# Fitting an antibody to bacterial mRNA interferase

A lysine on a strand of bacterial mRNA interferase, flanked by an isoleucine and a second lysine, is the landmark of the site studied here. Like any lysine, it combines a hydrocarbon stem with a positively charged tip.

Target sequence: MTNPFKLGEIYLVRFDPSVGKEYKKIRPGLIVQNENITSNYITVVPISSKIEHCKMPDILIERNGKNRLEFDSRIIVQQISSFDHSRFIKKIGAVSSPVLRQVRGYLRRHFLL

Starting antibody Fv: VH: DVQLQESGPGLVKPSQSLSLTCSVTGYSITDVVNWNWIRQFPGNKLEWMGYINDNGITYYNPSLKNRVSITRDTSKNQFFLKLNSVTAEDTARYYCTREEKDFQYWGQGTLVTVSA VL: DIVMTQSQKFMSTSVGDRVSITCKASQNVLRFLAWYQQKPGQSPKLLIYSATKRHTGVPDRFTGSGSGTDFTLTINNMKSEDLADYFCQQLLITPYTFGAGTKLELK

Computed backbone of the complex, before any changes:
Amino acid sequence: MTNPFKLGEIYLVRFDPSVGKEYKKIRPGLIVQNENITSNYITVVPISSKIEHCKMPDILIERNGKNRLEFDSRIIVQQISSFDHSRFIKKIGAVSSPVLRQVRGYLRRHFLL
Amino acid sequence: DVQLQESGPGLVKPSQSLSLTCSVTGYSITDVVNWNWIRQFPGNKLEWMGYINDNGITYYNPSLKNRVSITRDTSKNQFFLKLNSVTAEDTARYYCTREEKDFQYWGQGTLVTVSA
Amino acid sequence: DIVMTQSQKFMSTSVGDRVSITCKASQNVLRFLAWYQQKPGQSPKLLIYSATKRHTGVPDRFTGSGSGTDFTLTINNMKSEDLADYFCQQLLITPYTFGAGTKLELK
Repeated sequence: MTNPFKLGEIYLVRFDPSVGKEYKKIRPGLIVQNENITSNYITVVPISSKIEHCKMPDILIERNGKNRLEFDSRIIVQQISSFDHSRFIKKIGAVSSPVLRQVRGYLRRHFLL
Repeated sequence: DVQLQESGPGLVKPSQSLSLTCSVTGYSITDVVNWNWIRQFPGNKLEWMGYINDNGITYYNPSLKNRVSITRDTSKNQFFLKLNSVTAEDTARYYCTREEKDFQYWGQGTLVTVSA
Repeated sequence: DIVMTQSQKFMSTSVGDRVSITCKASQNVLRFLAWYQQKPGQSPKLLIYSATKRHTGVPDRFTGSGSGTDFTLTINNMKSEDLADYFCQQLLITPYTFGAGTKLELK
């Protein structure tokens, strides 16, 4: 089974737990999972356009043609989560290598690795 | 300047397979977008058939009951539609499209008639 | 499947009129809604994306509004070249689905 979710890619992700046809909170999320690991659960960090709420250790990111974010945003690294792959709706872009290094740097320190 | 051009036979006999090619210029099919097939029936009804993404993963409209497959040749910058077991109800204009996050860029479309 | 409903199949209008075409989704599609214009013998052409944003080159008399389930395409100061079929499409959840279309006709 091929893993479609690559490290550093940005997906639209259904973050709210919902059942049936109820509306769902959908936001961009950054894939932070080792792409060589096959799993039904994908590890993601949410992205928010509410940059006025930016606080350490959030990482600011400017919108561009590669990440395809609608607005300048913040990567909320403290809200790292793992969700079933069915919550991942569509790929919209990817972050640059420097941004990914910042995110991974925080995660390394956070997990004492 | 991105262009999408459909090609293939315009006439297909019932029970055979419909095969179409989308040739893409000005944009790499391995870039981060979805590559779709959409058809328009007589009477103007539009039906999304499926897409292949930049990683080669496919998703299809369940209404096509597994008759559809979409493939690509990245070396030729082309992607393909195959629709099996066609009937007269498959007569339509077939479009290939480049899907951005929230809209489609359309090719010119090619008419395919299914008739004995 | 998300059903997209354009309740008016035909709309009679006159040059200079303000025309509103509606599209209703059976489920919340957020702003993942596009409007297309199609003239006879042509492929659909993008007018509005993200429910409200005009595509490059689209005259400012075309405006899109709404989010969630209820969407409207408005043409202010309708012109003869605006006589066409208009389709909405949701692009949030596959299978992507289209409205049945609204044809603008002269009175």

All structures and outcomes here are computed rather than measured, so every effect on binding is a prediction. Antibody residues carry H: or L: for the heavy or light chain and are numbered sequentially along each; target residues have no prefix. Each round mutates the template, the best design so far.

## The heavy-chain loops and CDR-L3

Round 1 tries H:Val32Gly + H:Asn55Phe + H:Glu99Asp + L:Leu91Asp, and the variant ranks lower than the starting design. Neither can be placed reliably on the target, so contacts cannot explain the difference.

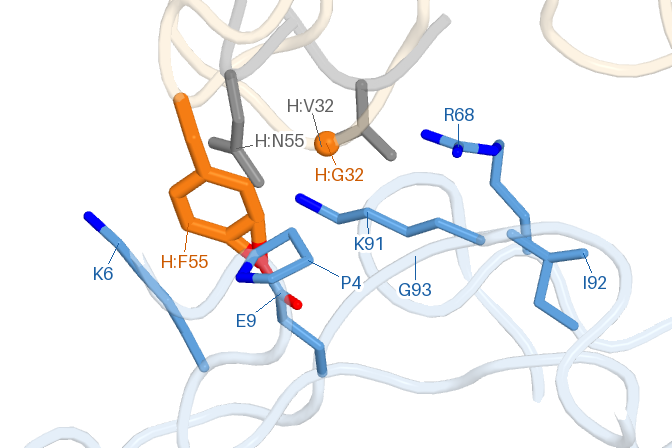
H:Asn55Phe and H:Val32Gly with target Lys6, Glu9, Arg68 and Lys91, showing old side chains in gray, new ones in orange and target residues in blue. Each close-up shows one of several predicted models, with close polar atoms joined by dashes; only those that persist from model to model count as bonds in the text.

Round 2, L:Ile93Tyr, brings a large predicted gain. The antibody now takes a defined position, in which this CDR-L3 tyrosine hydrogen-bonds to Arg14 and lies against Ile89. A ring tipped with a hydroxyl plausibly suits this mixed polar and hydrophobic patch. The variant becomes the template.

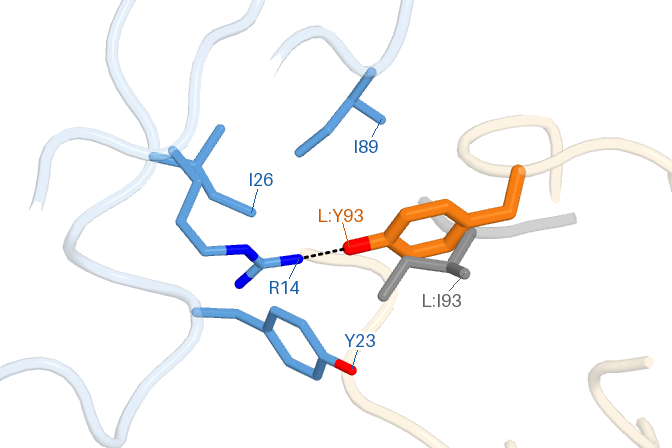
L:Ile93Tyr with target Arg14, Tyr23, Ile26 and Ile89.

In round 3, L:Leu92Phe ranks far lower. The leucine rests against Ile89, whereas with phenylalanine the model finds no reliable arrangement. This position may lack room for a rigid ring, even though its neighbor accepts one.

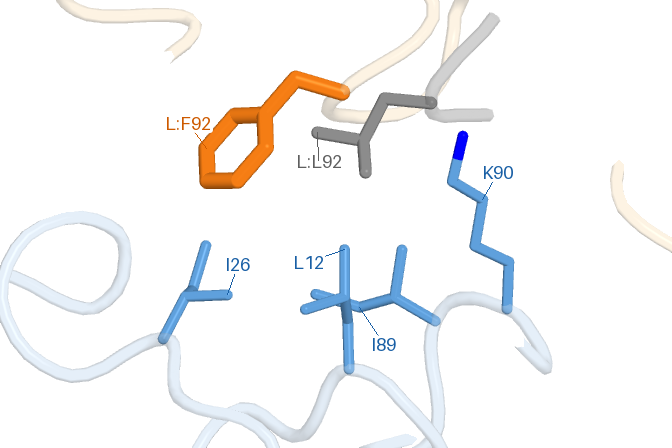
L:Leu92Phe with target Leu12, Ile26, Ile89 and Lys90.

Round 4 combines H:Val32Leu + H:Asp54Glu + H:Asn55Gly + L:Leu92Val, for a large predicted loss. In the template, H:Val32 contacts Arg68 and Gly93, H:Asp54 forms a salt bridge with Lys91, H:Asn55 meets Lys6 and Glu9, and L:Leu92 touches Ile89. The variant's placement is uncertain. Trimming the last two side chains may remove useful support, but no mutation is isolated.

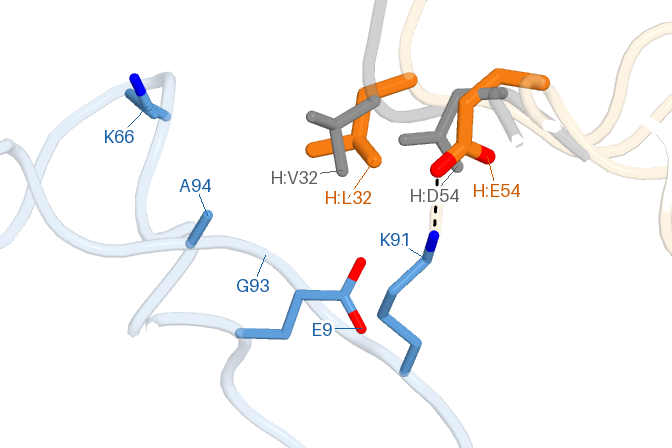
H:Val32Leu and H:Asp54Glu with target Glu9, Lys91 and Gly93.

With H:Tyr59Arg + L:Arg31Leu + L:Tyr93Arg, the round 5 design is far less likely to bind, by the model, and has no dependable orientation. H:Tyr59 only grazes Pro4 in the template, but L:Arg31 pairs with Glu70. Losing that salt bridge could be costly, as could replacing the tyrosine beside Arg14 with another positive charge.

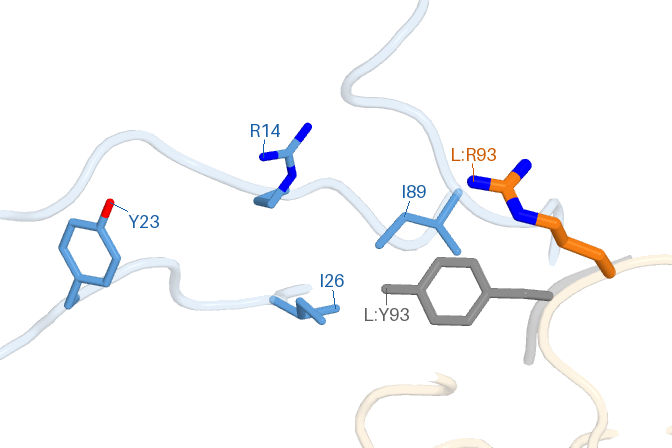
L:Tyr93Arg with target Arg14, Tyr23, Ile26 and Ile89.

## The strand bearing Lys90 and Lys91

Round 6 tries H:Val32Leu + H:Asn53Asp + H:Asp54Asn, which ranks far higher and becomes the template. In CDR-H2, the negative charge moves by one position. H:Asp53 forms a salt bridge with Lys91, which the old asparagine hardly reaches, while H:Asn54 hydrogen-bonds to that lysine. This probably preserves the attraction while relieving repulsion between H:Asp54 and Glu9.

In CDR-H1, H:Leu32 keeps its backbone hydrogen bond to Arg68 and extends its packing from Gly93 to Lys91 and Ala94. H:Ile57 also gains contact with Thr2. The three mutations' contributions cannot be separated.

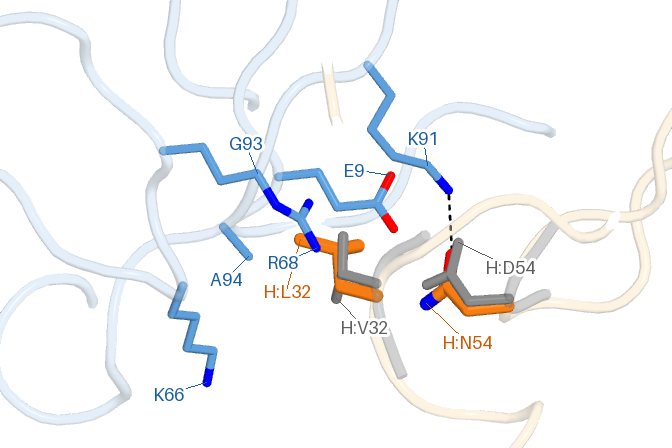
H:Val32Leu and H:Asp54Asn with target Glu9, Arg68, Lys91 and Ala94.

Round 7, L:Phe32Ile + L:Leu91Tyr + L:Tyr96Glu, gives a large predicted loss. L:Phe32 nestles against Leu12, Lys90 and Ile92, whereas isoleucine makes no lasting contact. L:Tyr91 retains the backbone hydrogen bond to Lys90, and L:Glu96 replaces a hydrogen bond to that lysine with a salt bridge, but H:Lys101 loses its own backbone bond there. The new charge pair apparently cannot repay these losses.

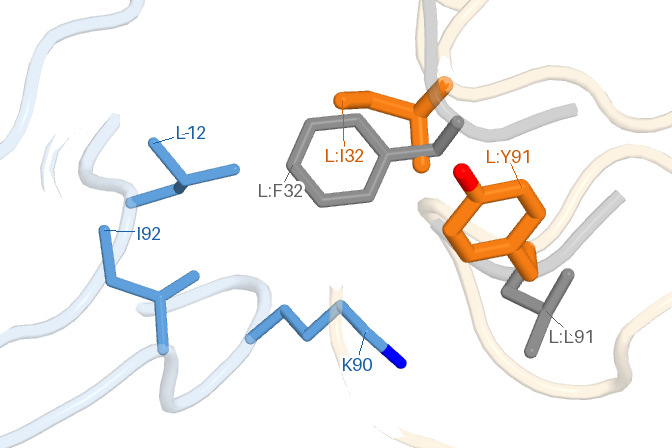
L:Phe32Ile and L:Leu91Tyr with target Leu12, Lys90 and Ile92.

In round 8, H:Glu99Asp + H:Glu100Tyr + L:Phe32Trp ranks lower. Tryptophan keeps the phenylalanine's partners, but two CDR-H3 salt bridges disappear: H:Asp99 seems too short to reach Lys90, and H:Tyr100 merely leans on Arg68. Although L:Arg31 gains packing against Glu70, H:Leu32 leaves Ala94, and H:Lys101 loses its contacts with Lys90 and Ile92. Both the reach and the charge of the glutamates probably matter.

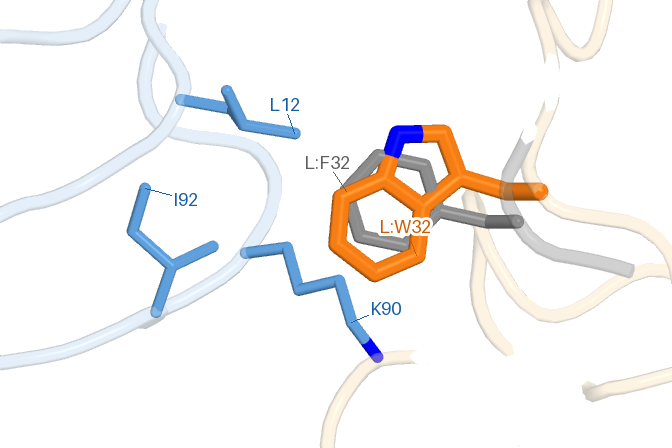
L:Phe32Trp with target Leu12, Lys90 and Ile92.

## The Arg68 loop and the Ile89 patch

Round 9 introduces H:Leu32Gln + H:Val33Asp + H:Tyr59Lys + H:Lys101Arg, a predicted gain that is carried forward. H:Gln32 gives up leucine's contacts to hydrogen-bond to the Lys66 backbone and lie along Arg68. H:Asp33 turns a glancing contact with Arg68 into a salt bridge, and H:Glu100 adds packing there.

H:Arg101 preserves the lysine's contacts with Arg68, Lys90 and Ile92, while position H:59 trades a faint touch on Pro4 for one on Ile89. Fuller engagement of the Arg68 loop may outweigh two new like-charge approaches, H:Arg98 to Arg68 and L:Lys53 to Arg63.

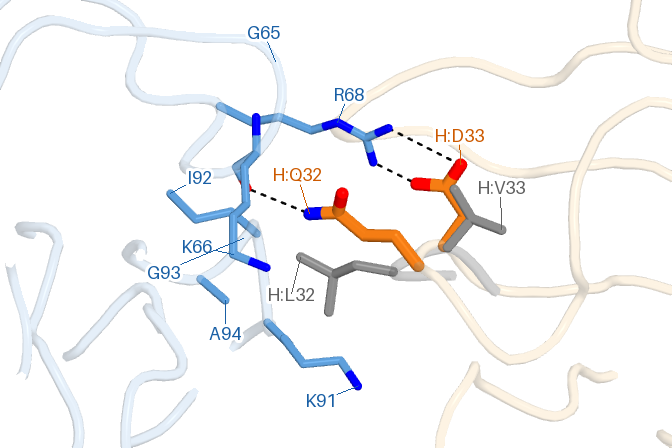
H:Leu32Gln and H:Val33Asp with target Lys66, Arg68 and Gly93.

Round 10, H:Asp33Glu + L:Leu91Gly + L:Leu92Pro + L:Tyr93Glu, ranks far lower, with no trustworthy placement. It lengthens an acid paired with Arg68 and rewrites three CDR-L3 residues that hold Lys90 and Ile89. Glycine and proline may reshape that loop, and glutamate is probably a poor partner for hydrophobic Ile89.

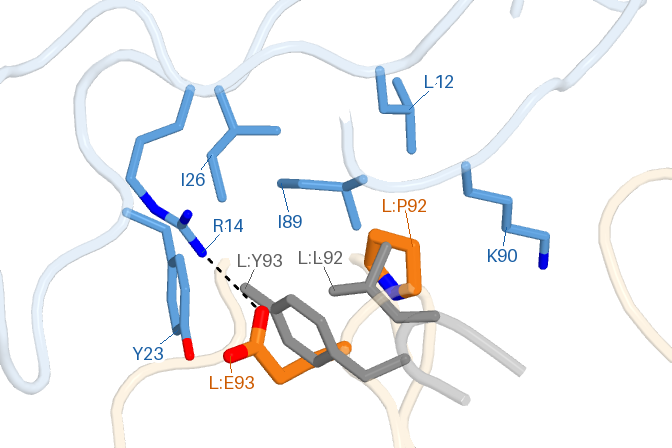
L:Leu92Pro and L:Tyr93Glu with target Arg14, Ile89 and Lys90.

After H:Asp33Gln + H:Arg101Tyr + L:Leu91Asp + L:Leu92Tyr in round 11, the antibody is far less likely to bind, by the model. Its position is unresolved, leaving only the template's contacts as clues. Glutamine cannot make the salt bridge to Arg68, H:Tyr101 may not span Arg68 and Ile92 as arginine does, and a ring at L:92 may again crowd Ile89.

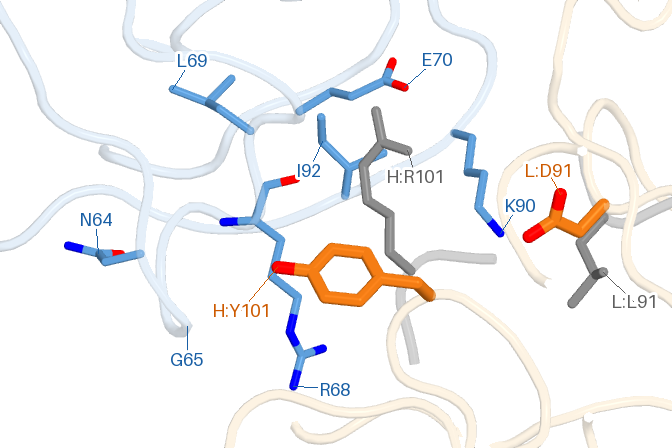
H:Arg101Tyr and L:Leu91Asp, laid onto the template's pose, with target Arg68, Lys90 and Ile92.

Round 12, H:Tyr27Pro, leaves the ranking about level, and the template stays. The CDR-H1 tyrosine only brushes Arg68 and proline makes no persistent contact, suggesting that this position contributes little to the interface.

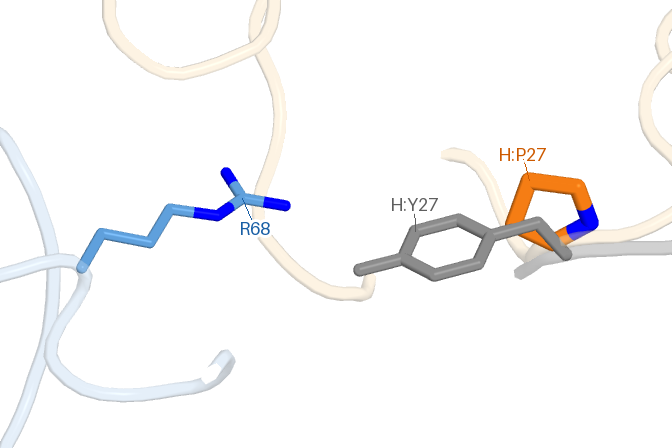
H:Tyr27Pro with target Arg68.

Round 13 tests H:Gln32Leu + H:Glu100Gly + L:His55Asp and yields a predicted loss. Leucine touches Gly93 instead of Lys66 and Arg68, glycine forfeits the Arg68 salt bridge, and L:55 has no regular partner in either form. H:Arg101 also loses its bond to Lys90, and both it and L:Phe32 leave Ile92. Loosening the hold on the loop seems to disturb the strand contacts too.

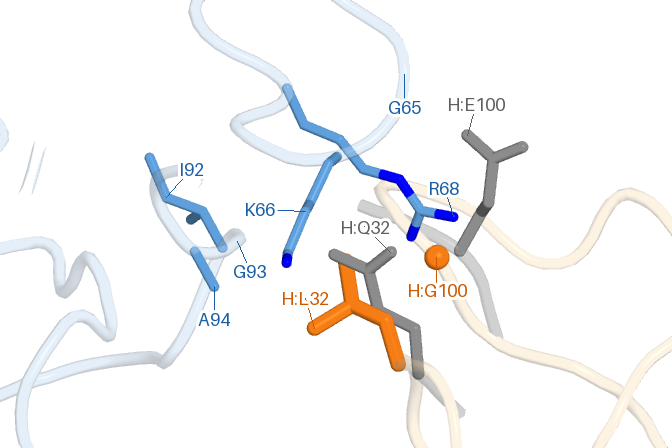
H:Gln32Leu and H:Glu100Gly with target Lys66, Arg68 and Gly93.

## The partners of the charged residues

In round 14, H:Glu99Tyr + L:Phe32Asp + L:Leu91Gln + L:Tyr96Arg ranks far lower, and no clear complex emerges. All four original residues contact Lys90. Removing its acidic partner and aromatic cover while adding a nearby positive charge probably dismantles its pocket.

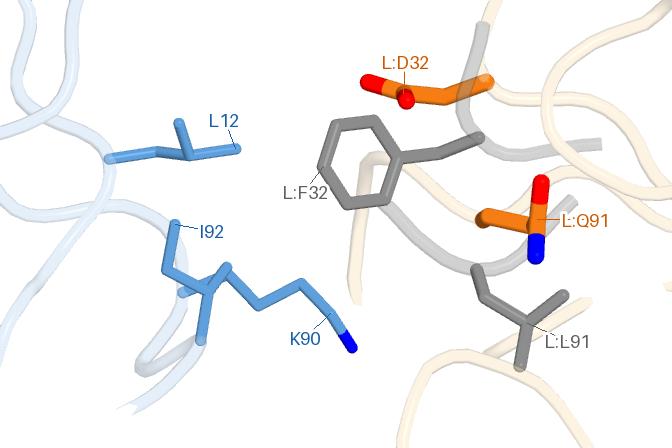
L:Phe32Asp and L:Leu91Gln, laid onto the template's pose, with target Leu12, Lys90 and Ile92.

Round 15, H:Tyr27Phe + H:Asp53Glu + L:Leu91Ile, produces a large predicted loss. The salt bridge to Lys91 and the backbone bond to Lys90 both survive, and L:Lys53 gains a salt bridge with Glu70. Only the light touch of H:27 on Arg68 and the packing of H:Asn55 against Lys6 vanish. The contacts do not explain so large a drop.

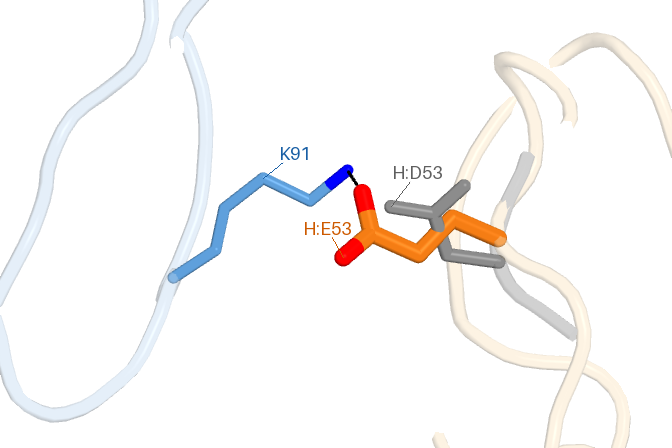
H:Asp53Glu with target Lys91.

Round 16 makes H:Arg98Asp + H:Arg101Asp + L:Arg31Tyr + L:Lys53Gln, and the result ranks far lower, with no settled orientation. The mutations remove the positive charges near Arg68 and Arg63, but also the arginine that spans Arg68 and Ile92 and the one paired with Glu70. Any relief from repulsion appears to be overwhelmed.

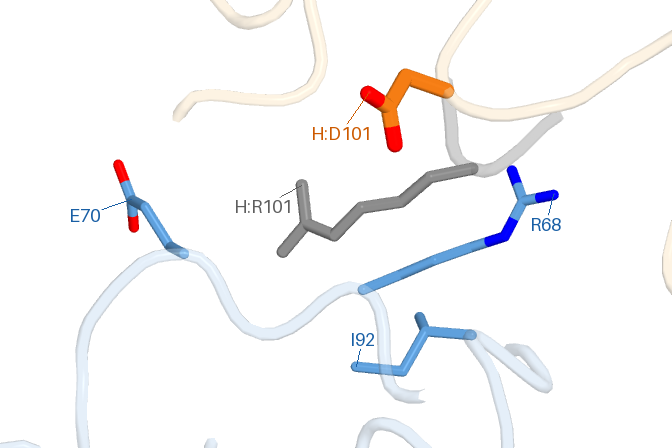
H:Arg101Asp with target Arg68, Glu70 and Ile92.

## CDR-H2 beside Lys6 and Glu9

With H:Asn54Trp, the round 17 design is less likely to bind, by the model. Tryptophan exchanges the hydrogen bond to Lys91 for packing against Lys91 and Gly93, while H:Asn55 leaves Lys6 and L:Phe32 leaves Ile92. The bulky ring may nudge the whole antibody out of place.

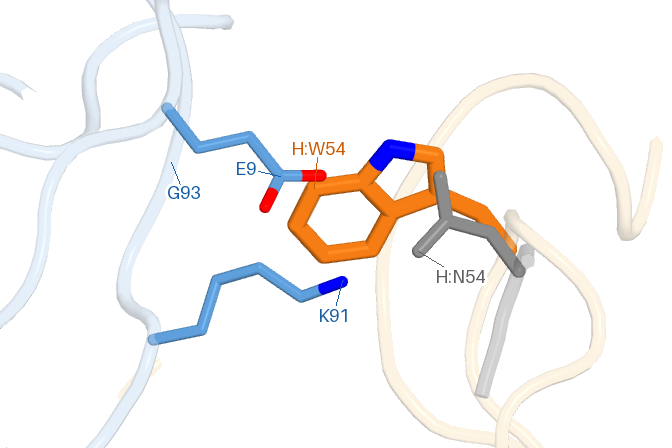
H:Asn54Trp with target Glu9, Lys91 and Gly93.

Round 18, H:Asn55Thr, ranks about the same and is not kept. Threonine still rests on Lys6 but lacks the hydrogen bond to Glu9, which therefore seems dispensable.

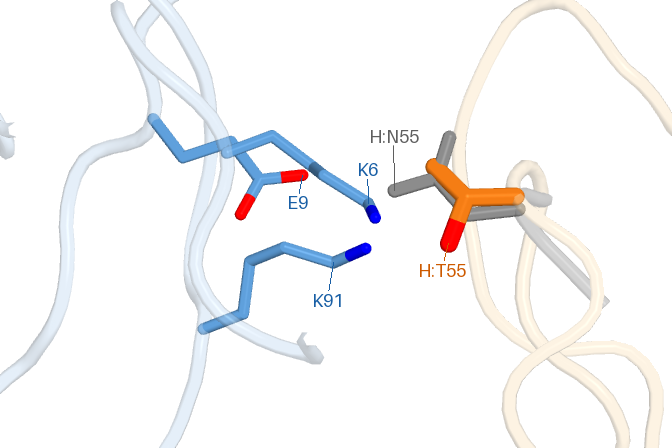
H:Asn55Thr with target Lys6, Glu9 and Lys91.

## What the target wants from a binder

The round 9 design is the best overall and ranks far higher than the start, with a confidently modeled interface. Relative to the start, it carries H:Val32Gln + H:Val33Asp + H:Asn53Asp + H:Asp54Asn + H:Tyr59Lys + H:Lys101Arg + L:Ile93Tyr.

Final design: VH: DVQLQESGPGLVKPSQSLSLTCSVTGYSITDQDNWNWIRQFPGNKLEWMGYIDNNGITKYNPSLKNRVSITRDTSKNQFFLKLNSVTAEDTARYYCTREERDFQYWGQGTLVTVSA VL: DIVMTQSQKFMSTSVGDRVSITCKASQNVLRFLAWYQQKPGQSPKLLIYSATKRHTGVPDRFTGSGSGTDFTLTINNMKSEDLADYFCQQLLYTPYTFGAGTKLELK

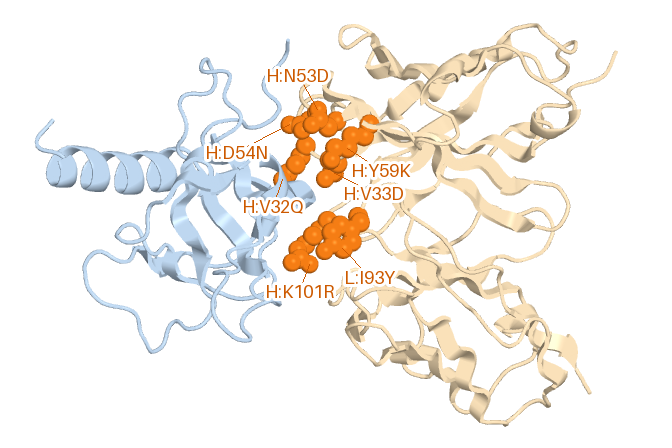
The whole final complex, with the target in pale blue, the antibody in pale orange and side chains that differ from the start as orange spheres.

The predictions favor well-placed acids around three basic target residues: H:Asp33 and H:Glu100 for Arg68, H:Glu99 for Lys90, and H:Asp53 for Lys91, with neutral H:Asn54 alongside. Hydrogen bonds from H:Gln32, L:Tyr96 and the L:91 backbone complete this network. A long basic side chain suits H:101, as does arginine at L:31 opposite Glu70.

For the hydrophobic surface, they favor an aromatic ring at L:32, leucine at L:92 and tyrosine at L:93, the only mutation to give a predicted gain alone. Positions H:27 and H:55 each tolerate a substitution. The predictions argue against rings at L:92 and tryptophan at H:54. With less certainty, because those mutations come in groups, they also argue against charges at L:91 and L:93 and against shortening, lengthening or removing the paired acids.